# Reading a designed interface swap by swap: a binder for an I42 family protein

The target is a protease inhibitor I42 family protein from Archaea, and the sequence shown may be a single domain of it. Proteins of this family are known as inhibitors of cysteine proteases.

The target sequence is: MPSKIELIVGEKHSLRLKGLGAAGYNWEYRIEEIEKVVSVSLDFVDDGKKTGPLPPGYSLDVLVTIEALVPGHATIQLAQQRSWEKGKHPLKKHIIEIFVKS

The site considered here is built from strands and loops. Its strand residues are N26, E28 and F44. Its loops bring small residues (G21 to G24), a proline-rich stretch (G52 to P56), the neighbours Y58, S59 and L60, and a patch made of R82, S83, W84 and K86. The surface therefore mixes greasy and aromatic patches with charges of both signs: E28 and D46 are acidic, while K50, R82 and K86 are basic.

The binder is a 93-residue minibinder, and its first two helices supply the positions that matter below. Its starting model has no trustworthy placement on the target.

The starting binder sequence is: SDELSEAVESAFATFIKVIENGDDPEDVIKYAKQLIKQLNIIVKRPGGGTSLVYIALSEILKKRGIDVELDTDIDSIIEALRIFYYYYKKLRQ

Predicted starting complex, target first:
């Protein structure tokens, strides 16, 4: 997982995260920016390679898409956690610095 | 098949834990949205995951005395889950 990403305005960058949605863990994000420098979306991914019976607890991976909107700096925090387990540390956490240039 | 049914049952067992442990109906709704999105992809047919969740949730709600009319779209299912959350929490107070 990269800790710093440099983008040009209009560029999209995608990162793949392991999913545990069937166990109640969701990837959540927070963006720290002075103005809206980036947009972030999360989507489930199925690359079509799974064949045969699905095991109990099967979960899809998550694709994070980052779009550079204007020049600037943003910090993206990603956390894999259960929303009902207040006060618990995330199962996984990533902090990504985004630098956008013209 | 049996493996697909087990995956749905496992996810719903987790959903019940969200209801029992959540203080905010939006936590329930957040999980439900992710569940439906995942199942729609896993079933690999248009609306198949939504229909499967609709059938399973309707049966579970009926068993708990909540007889709500559901449509097969995601917004209808989310509204039914919001109604279920309030009835479930009200009965537990």
């Amino acid at each position: 997982m990269p800790s710093k990403i440099e983008l040009i305005v209009g560029e999209k960058h995608s990162l793949r995260l392991k999913g545990l949605g069937a166990a109640g863990y969701n990837w959540e994000y927070r963006i720290e920016e002075i103005e809206k420098v980036v947009s972030v979306s999360l989507d489930f991914v199925d690359d079509g390679k799974k064949t045969g019976p699905l095991p109990p607890g099967y979960s899809l991976d998550v694709l994070v898409t980052i779009e550079a909107l204007v020049p600037g700096h943003a910090t993206i925090q990603l956390a894999q956690q259960r929303s009902w387990e207040k006060g618990k540390h995330p199962l996984k956490k990533h902090i990504i610095e985004i630098f956008v240039k013209s | 098949s049996d493996e697909l049914s087990e995956a749905v049952e496992s996810a719903f067992a987790t959903f019940i834990k969200v209801i029992e442990n959540g203080d905010d109906p939006e936590d329930v709704i957040k999980y439900a949205k992710q569940l439906i999105k995942q199942l729609n992809i896993i079933v690999k047919r248009p609306g198949g995951g939504t229909s499967l969740v609709y059938i399973a949730l309707s049966e579970i709600l009926k068993k708990r005395g909540i007889d709500v009319e559901l449509d097969t779209d995601i917004d209808s299912i989310i509204e039914a889950l919001r109604i279920f959350y309030y009835y479930y929490k009200k009965l537990r107070q």

Structures and outcomes here are all computed; nothing was measured in a laboratory. Each step makes swaps in the incumbent, the best design so far, and asks how the variant compares.

1. Would you expect N21->M with K37->Y to destabilise the binder–target complex?

Prediction: yes, the complex is likely destabilised, and the incumbent stays. N21 is on the binder's helix 1 and K37 on its helix 2. Neither the incumbent nor the variant has a dependable pose, so there are no trustworthy contacts to compare. The contacts cannot explain this result.

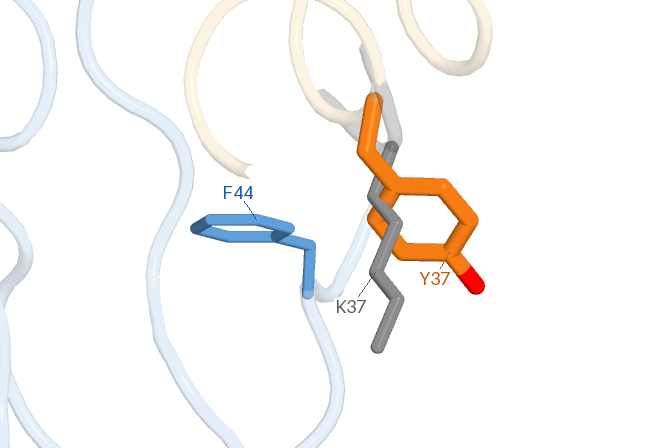
The binder swap K37->Y near target residue F44, with the old side chain in gray, the new one in orange and the target's residues in blue. Throughout, dashed lines are the polar contacts of just the one model drawn; only those that persist from model to model count as bonds in the text.

2. Classify the variant carrying T14->F and L35->R as affinity-enhancing, affinity-reducing or neutral toward the target.

Prediction: affinity-enhancing, by a large margin, and this variant becomes the incumbent. A confident pose now appears. On helix 1, binder F14 sits against target A23, G24 and W84. On helix 2, binder R35 lies against G21 and A22, and its side chain hydrogen-bonds to the backbone of Y58. An aromatic ring probably suits the W84 patch better than a small, polar threonine does, but the two swaps arrived together and the gain cannot be divided between them.

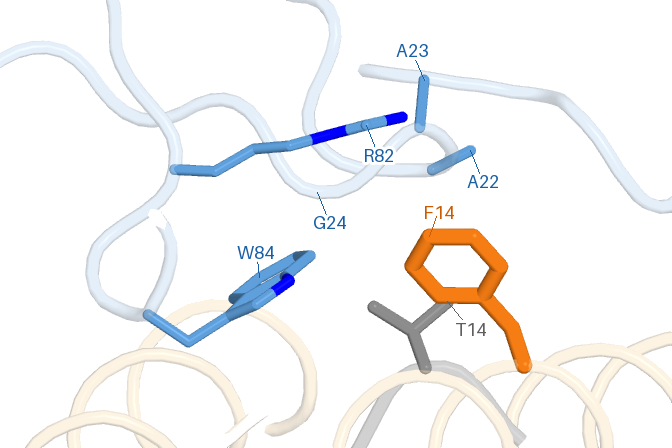
The binder swap T14->F beside target residues A22, A23, G24, R82 and W84.

3. Where does the variant with F14->N and I41->N land relative to the incumbent?

Prediction: far below it, so the incumbent stays. In the incumbent, F14 covers target A23, G24 and W84, while I41 on helix 2 rests against F44, D46 and L60. With asparagine at both positions, the model loses its confident placement. Small polar side chains likely make poor substitutes for greasy ones here, though the pair does not show which loss matters more.

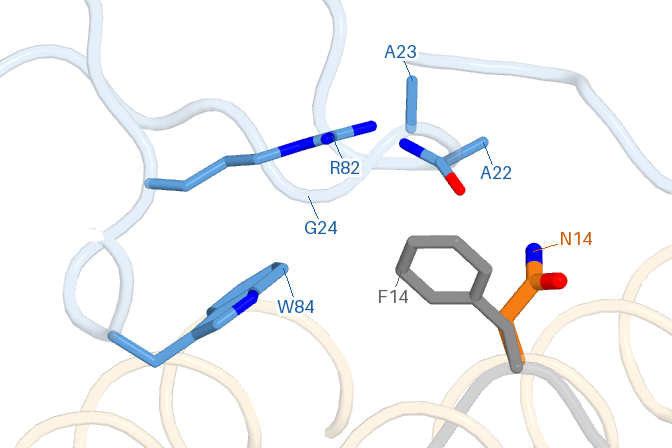
The binder swap F14->N, with the variant laid onto the earlier design's pose, near target residues A22, A23, G24, R82 and W84.

4. Is the variant with D27->P and I60->L worse at binding the target than the incumbent?

Prediction: yes, it is far worse, and the incumbent is kept. D27, on helix 2, makes a backbone hydrogen bond to target S83, touches S83 and W84, and forms a salt bridge with K86. P27 keeps only the W84 contact. I60, on helix 3, has no steady contact before or after. The whole pose also shifts: F14 loses A23 and G24, while A7 and S10 pick up hydrogen bonds to R82. Proline has no charge to offer K86, which may be part of the cost.

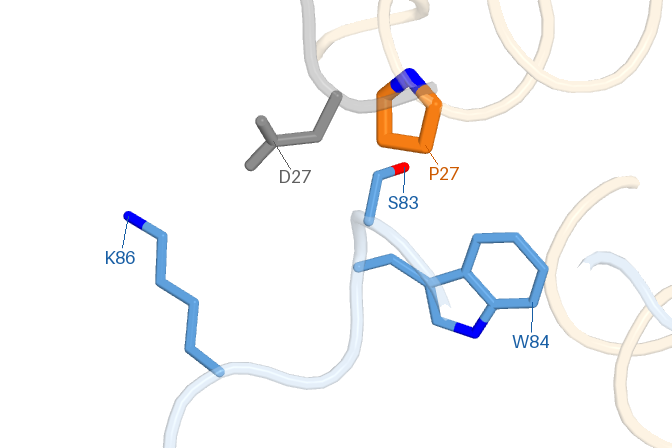
The binder swap D27->P near target residues S83, W84 and K86.

5. Does combining D27->P with Y31->W give this binder better affinity for the target than the incumbent has?

Prediction: no, much poorer affinity, so the incumbent stands. P27 still touches S83 and W84 but loses both the backbone hydrogen bond to S83 and the salt bridge with K86. On the same helix, W31 keeps Y31's contacts with G24 and W84 and adds a side-chain hydrogen bond to the backbone of G21. K30 also drops its contact with S83. The losses gather around position 27, which makes its missing charge a plausible factor, but W31 is not cleared.

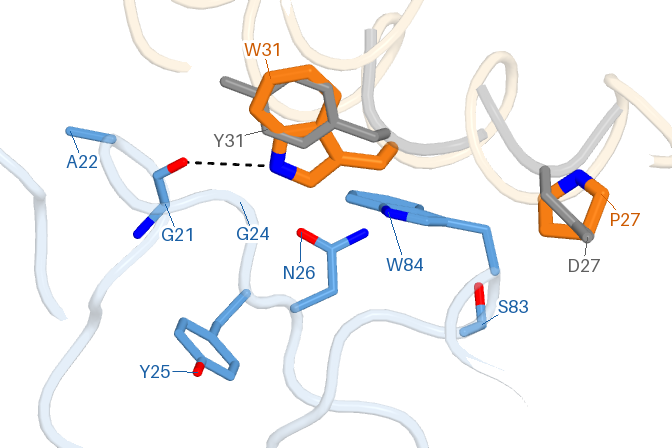
The binder swaps Y31->W and D27->P around target residues G21, A22, G24, Y25, N26, S83 and W84.

6. Would you expect V18->I with K44->Y to destabilise the binder–target complex?

Prediction: yes, the complex is likely destabilised, and strongly; the incumbent remains. V18, on helix 1, sits against target W84, and K44, on helix 2, forms a salt bridge with D46. The variant has no reliable pose, so neither contact can be traced. Tyrosine carries no positive charge to pair with D46, which may contribute, but the effect of V18->I cannot be separated from it.

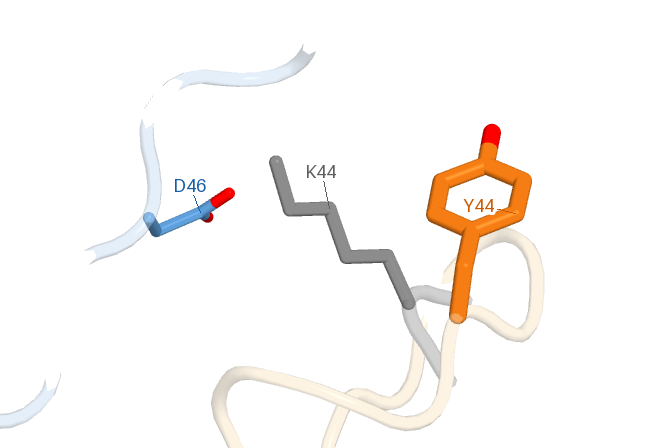
The binder swap K44->Y, with the variant laid onto the earlier design's pose, near target residue D46.

7. Classify the variant with F14->D and K30->Y as affinity-enhancing, affinity-reducing or neutral toward the target.

Prediction: affinity-reducing, by a wide margin, so the incumbent holds. F14 had covered A23, G24 and W84. K30, on helix 2, had paired its charge with target E28 and touched S83. With D14 and Y30 in place, the confident pose is gone. Replacing a greasy ring with a charged side chain, while also removing the partner for E28, probably weakens the site twice over.

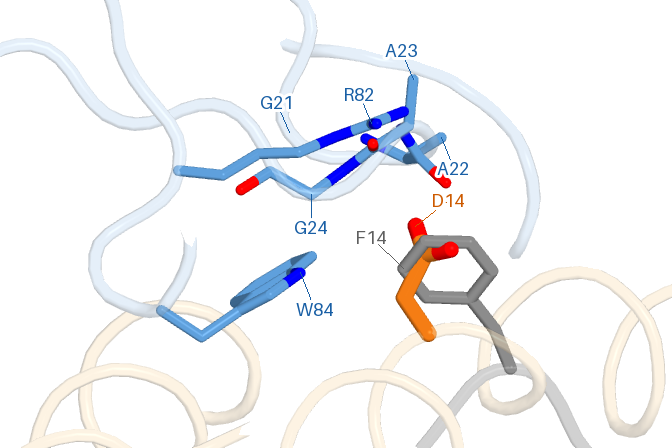
The binder swap F14->D near target residues G21, A22, A23, G24, R82 and W84.

8. Where does the variant with F14->N and K30->H land relative to the incumbent?

Prediction: well below it, and the incumbent stays. This time the contacts can be followed. N14 holds no steady contact with the target, so F14's cover over A23, G24 and W84 disappears. H30 keeps a hydrogen bond to E28 but gives up K30's salt bridge and its contact with S83. Asparagine is probably too small and polar to replace the ring, although the change at position 30 may add to the loss.

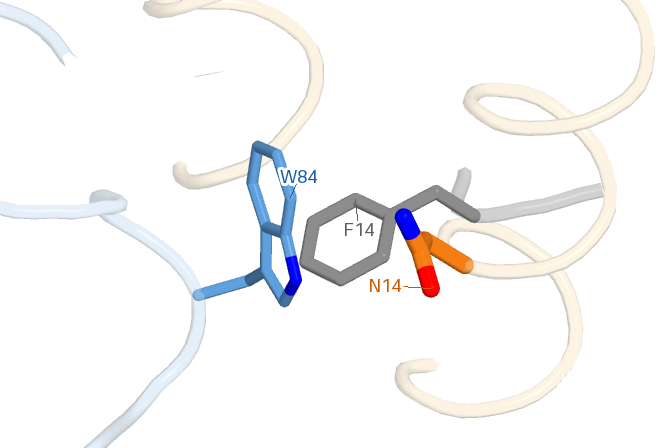
The binder swap F14->N, with the old binder laid onto the new pose, near target residue W84.

9. Is the variant with E6->Q and I42->Y worse at binding the target than the incumbent?

Prediction: yes, it is far worse, leaving the incumbent in place. E6, on helix 1, rests against target P56. I42, on helix 2, touches L54, Y58 and L60. The variant has no trustworthy pose, so both sets of contacts are lost from view. Tyrosine is larger than isoleucine and carries a polar hydroxyl, which may not fit among those three residues, but E6->Q changed at the same time.

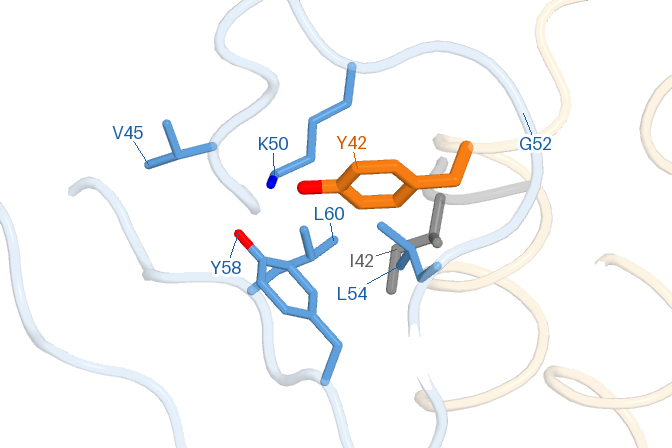
The binder swap I42->Y near target residues V45, K50, G52, L54, Y58 and L60.

10. Does pairing F14->L with I42->M give this binder better affinity for the target than the incumbent has?

Prediction: no, much poorer affinity, and the incumbent is unchanged. M42 keeps all of I42's contacts with L54, Y58 and L60. L14 keeps only A23, losing G24 and W84. Leucine is greasy but not aromatic, so greasiness alone may not be enough beside W84. The contacts point toward position 14, though this pair alone does not prove it.

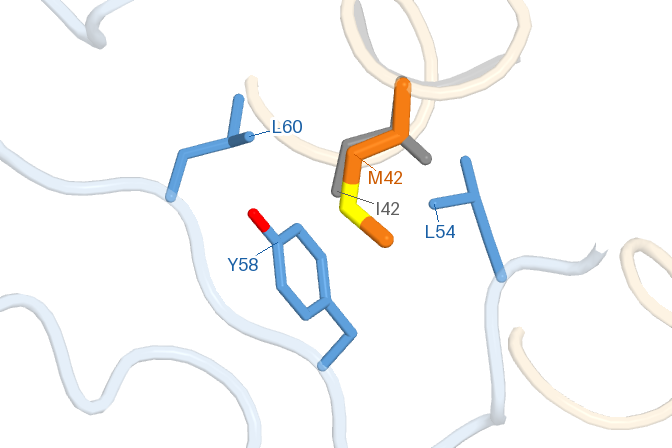
The binder swap I42->M near target residues L54, Y58 and L60.

11. Would you expect E3->Q with I42->M to destabilise the binder–target complex?

Prediction: no, complex stability likely stays about the same, and the incumbent is retained. Q3, on helix 1, still touches target P53 as E3 did. M42 keeps Y58 and L60 but loses L54. Methionine is also greasy, which may be why position 42 appears to tolerate it. The result also strengthens the suspicion that F14->L caused most of the loss in the previous step.

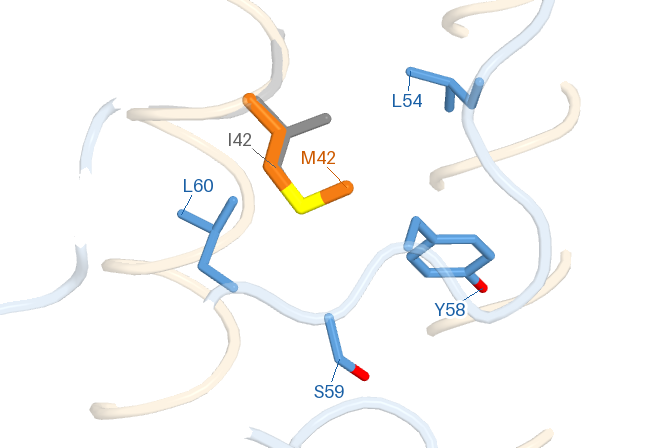
The binder swap I42->M near target residues L54, Y58, S59 and L60.

12. Classify the variant with Q34->A and I41->M as affinity-enhancing, affinity-reducing or neutral toward the target.

Prediction: strongly affinity-reducing, so the incumbent stays. Both positions are on helix 2. Q34 touches target N26, whereas A34 touches F44 instead. M41 keeps every I41 contact: F44, D46 and L60. Nearby, K30 loses S83 and K37 loses F44. Alanine is too short to replace glutamine's polar reach, a possible reason, but these modest contact changes do not fully explain so large a drop.

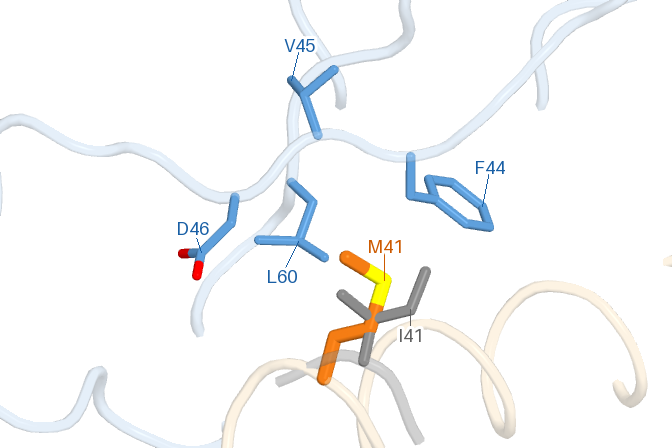
The binder swap I41->M near target residues F44, V45, D46 and L60.

13. Where does the variant with A7->I and P46->L land relative to the incumbent?

Prediction: above it, and this variant becomes the incumbent. A7, on helix 1, and P46, on helix 2, had no steady target contacts. I7 now grazes L54, P55 and P56, while L46 lightly meets L54. Elsewhere, E3's side chain gains a hydrogen bond to the backbone of L54, and R45 gains a salt bridge with D46 and a hydrogen bond to the backbone of K50. K44 gives up its own salt bridge with D46. Larger greasy side chains may suit the proline-rich loop, but the two swaps share the credit.

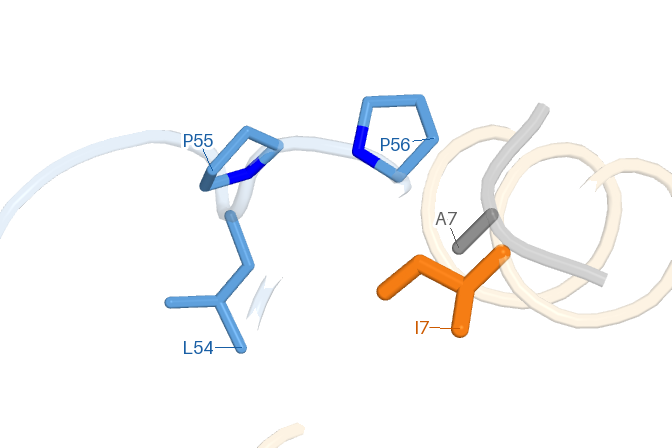
The binder swap A7->I near target residues L54, P55 and P56.

14. Is the variant with D27->I and K30->F worse at binding the target than the incumbent?

Prediction: yes, it is far worse, and the incumbent remains. I27 still touches S83 and W84 but loses the backbone hydrogen bond to S83 and the salt bridge with K86. F30 only skims N26 and E28, without K30's salt bridge to E28. Y31 also loses its hydrogen bond to the backbone of G21. Two charged side chains have become greasy ones opposite charged target residues, a likely reason for the drop.

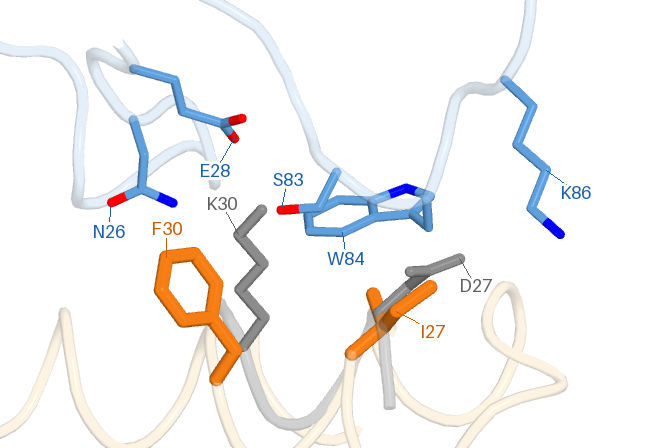
The binder swaps D27->I and K30->F near target residues N26, E28, S83, W84 and K86.

15. Does D27->P together with Q34->N give this binder better affinity for the target than the incumbent has?

Prediction: no, poorer affinity, so the incumbent stands. Here P27 retains the backbone hydrogen bond to S83 and the contacts with S83 and W84, but the salt bridge with K86 is gone. N34 keeps N26, adds a hydrogen bond to it and also reaches F44. K30 loses S83, and K37 loses F44. The lost charge pair at position 27 is a reasonable suspect, since position 34 gains contacts.

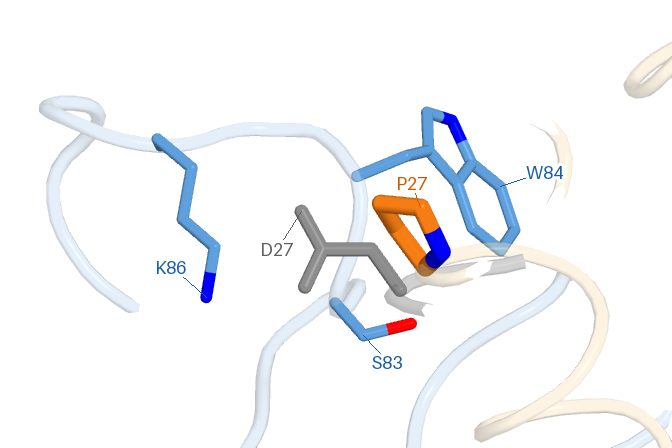
The binder swap D27->P near target residues S83, W84 and K86.

16. Would you expect D27->P with Q38->E to destabilise the binder–target complex?

Prediction: yes, the complex is likely destabilised, and the incumbent stays. P27 again keeps its S83 and W84 contacts, including the backbone hydrogen bond, but not the salt bridge with K86. On helix 2, E38 keeps F44, L60 and the hydrogen bond to the backbone of L60, while losing S59. The missing K86 partner may matter again, but the new negative charge at position 38 could also play a part.

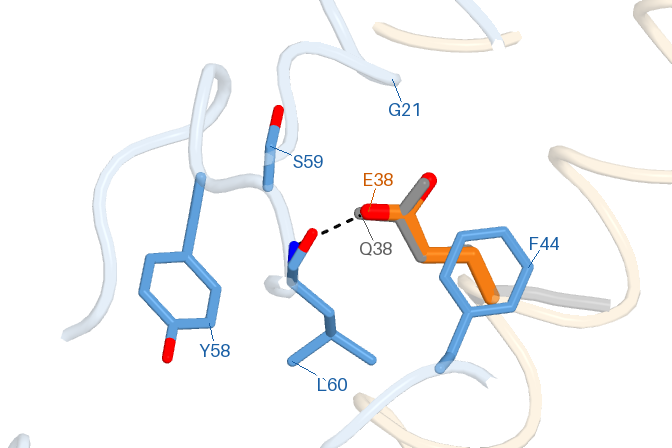
The binder swap Q38->E near target residues G21, F44, Y58, S59 and L60.

17. Classify the variant with D27->P and R45->K as affinity-enhancing, affinity-reducing or neutral toward the target.

Prediction: affinity-reducing, and the incumbent is kept. P27 loses the K86 salt bridge as before. K45, on helix 2, preserves the charge pairing with D46 but loses R45's hydrogen bonds to Y58 and to the backbone of K50, along with its contact with L54. I7 gains firmer contacts with L54, P55 and P56, yet the variant still ranks lower. Lysine matches arginine's charge but has fewer hydrogen-bonding groups, which may explain part of the loss.

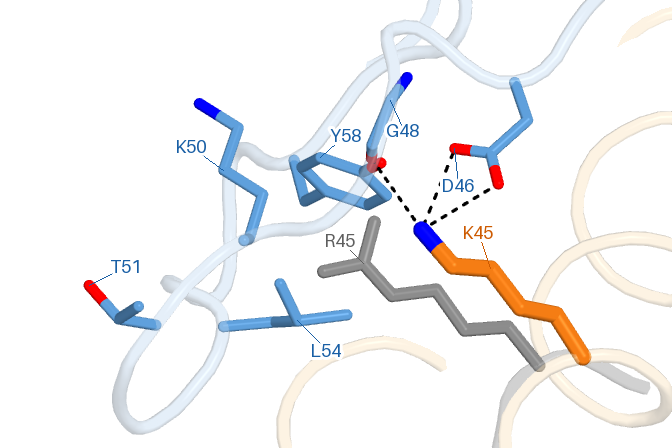
The binder swap R45->K near target residues D46, G48, K50, T51, L54 and Y58.

18. Where does the variant with V18->F and N21->P land relative to the incumbent?

Prediction: far below it, so the incumbent stays. Both positions are on helix 1. F18 keeps V18's contact with W84 and adds R82. P21 loses the slight touch that N21 had on W84. These contacts do not account for a large drop. Proline often disturbs helices, so strain at position 21 is one possibility, though the bulkier F18 could also be responsible.

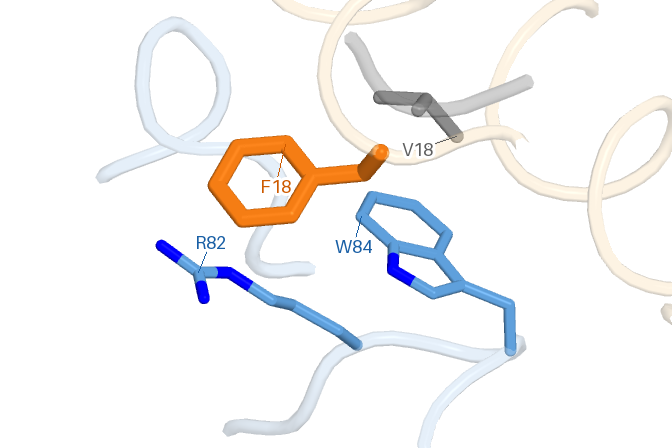
The binder swap V18->F near target residues R82 and W84.

The overall best design is the incumbent that emerged from step 13. It differs from the start by A7->I, T14->F, L35->R and P46->L, and is predicted to be far better than the start, with a confident modelled interface.

The final binder sequence is: SDELSEIVESAFAFFIKVIENGDDPEDVIKYAKQRIKQLNIIVKRLGGGTSLVYIALSEILKKRGIDVELDTDIDSIIEALRIFYYYYKKLRQ

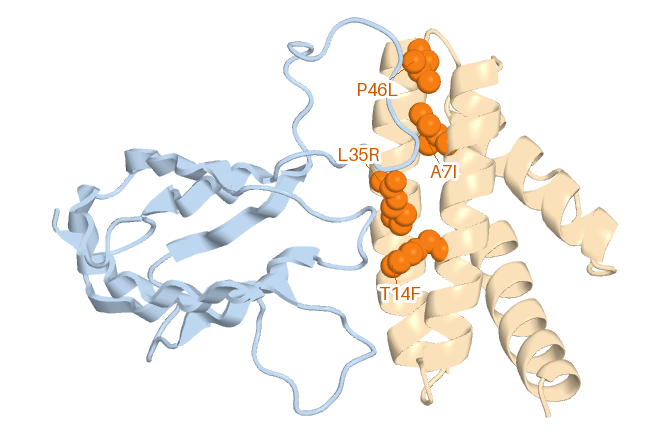
The whole final complex, with the target in pale blue, the binder in pale orange and the side chains that differ from the start as orange spheres.

What does this target want from a binder? The predictions favor two helices that match its mixed surface patch by patch. Beside A23, G24 and W84, they favor an aromatic side chain at position 14: asparagine, aspartate and leucine all come with large predicted losses, and the leucine case is the clearest because its partner swap looks tolerable elsewhere. V18 and Y31 also meet W84, and every change tried at either position falls in a variant that ranks far lower.

Charges appear to need their opposites. D27 faces K86, K30 faces E28 and R45 faces D46. Every variant that changes one of these ranks lower, even when proline at position 27 keeps its backbone hydrogen bond. All of those variants carry a second swap, so the size of each contribution remains uncertain. R35, which arrived with F14, offers a long polar side chain that reaches the backbone of Y58.

Around F44, Y58 and L60, greasy side chains at positions 41 and 42 fit the modelled contacts. Methionine seems acceptable at 42, while tyrosine there and asparagine at 41 appear in variants that lose their confident pose. Q34 and Q38 add polar contacts along the same helix. Near the proline-rich loop, isoleucine at position 7 and leucine at 46 are favored as a pair.

The predictions advise against putting small polar or charged side chains where F14 sits, removing charges that face K86, E28 or D46, and adding proline at positions 21 or 27. The proline warning is firmer at 27, where it recurs with several different partners, than at 21, where it was tried once.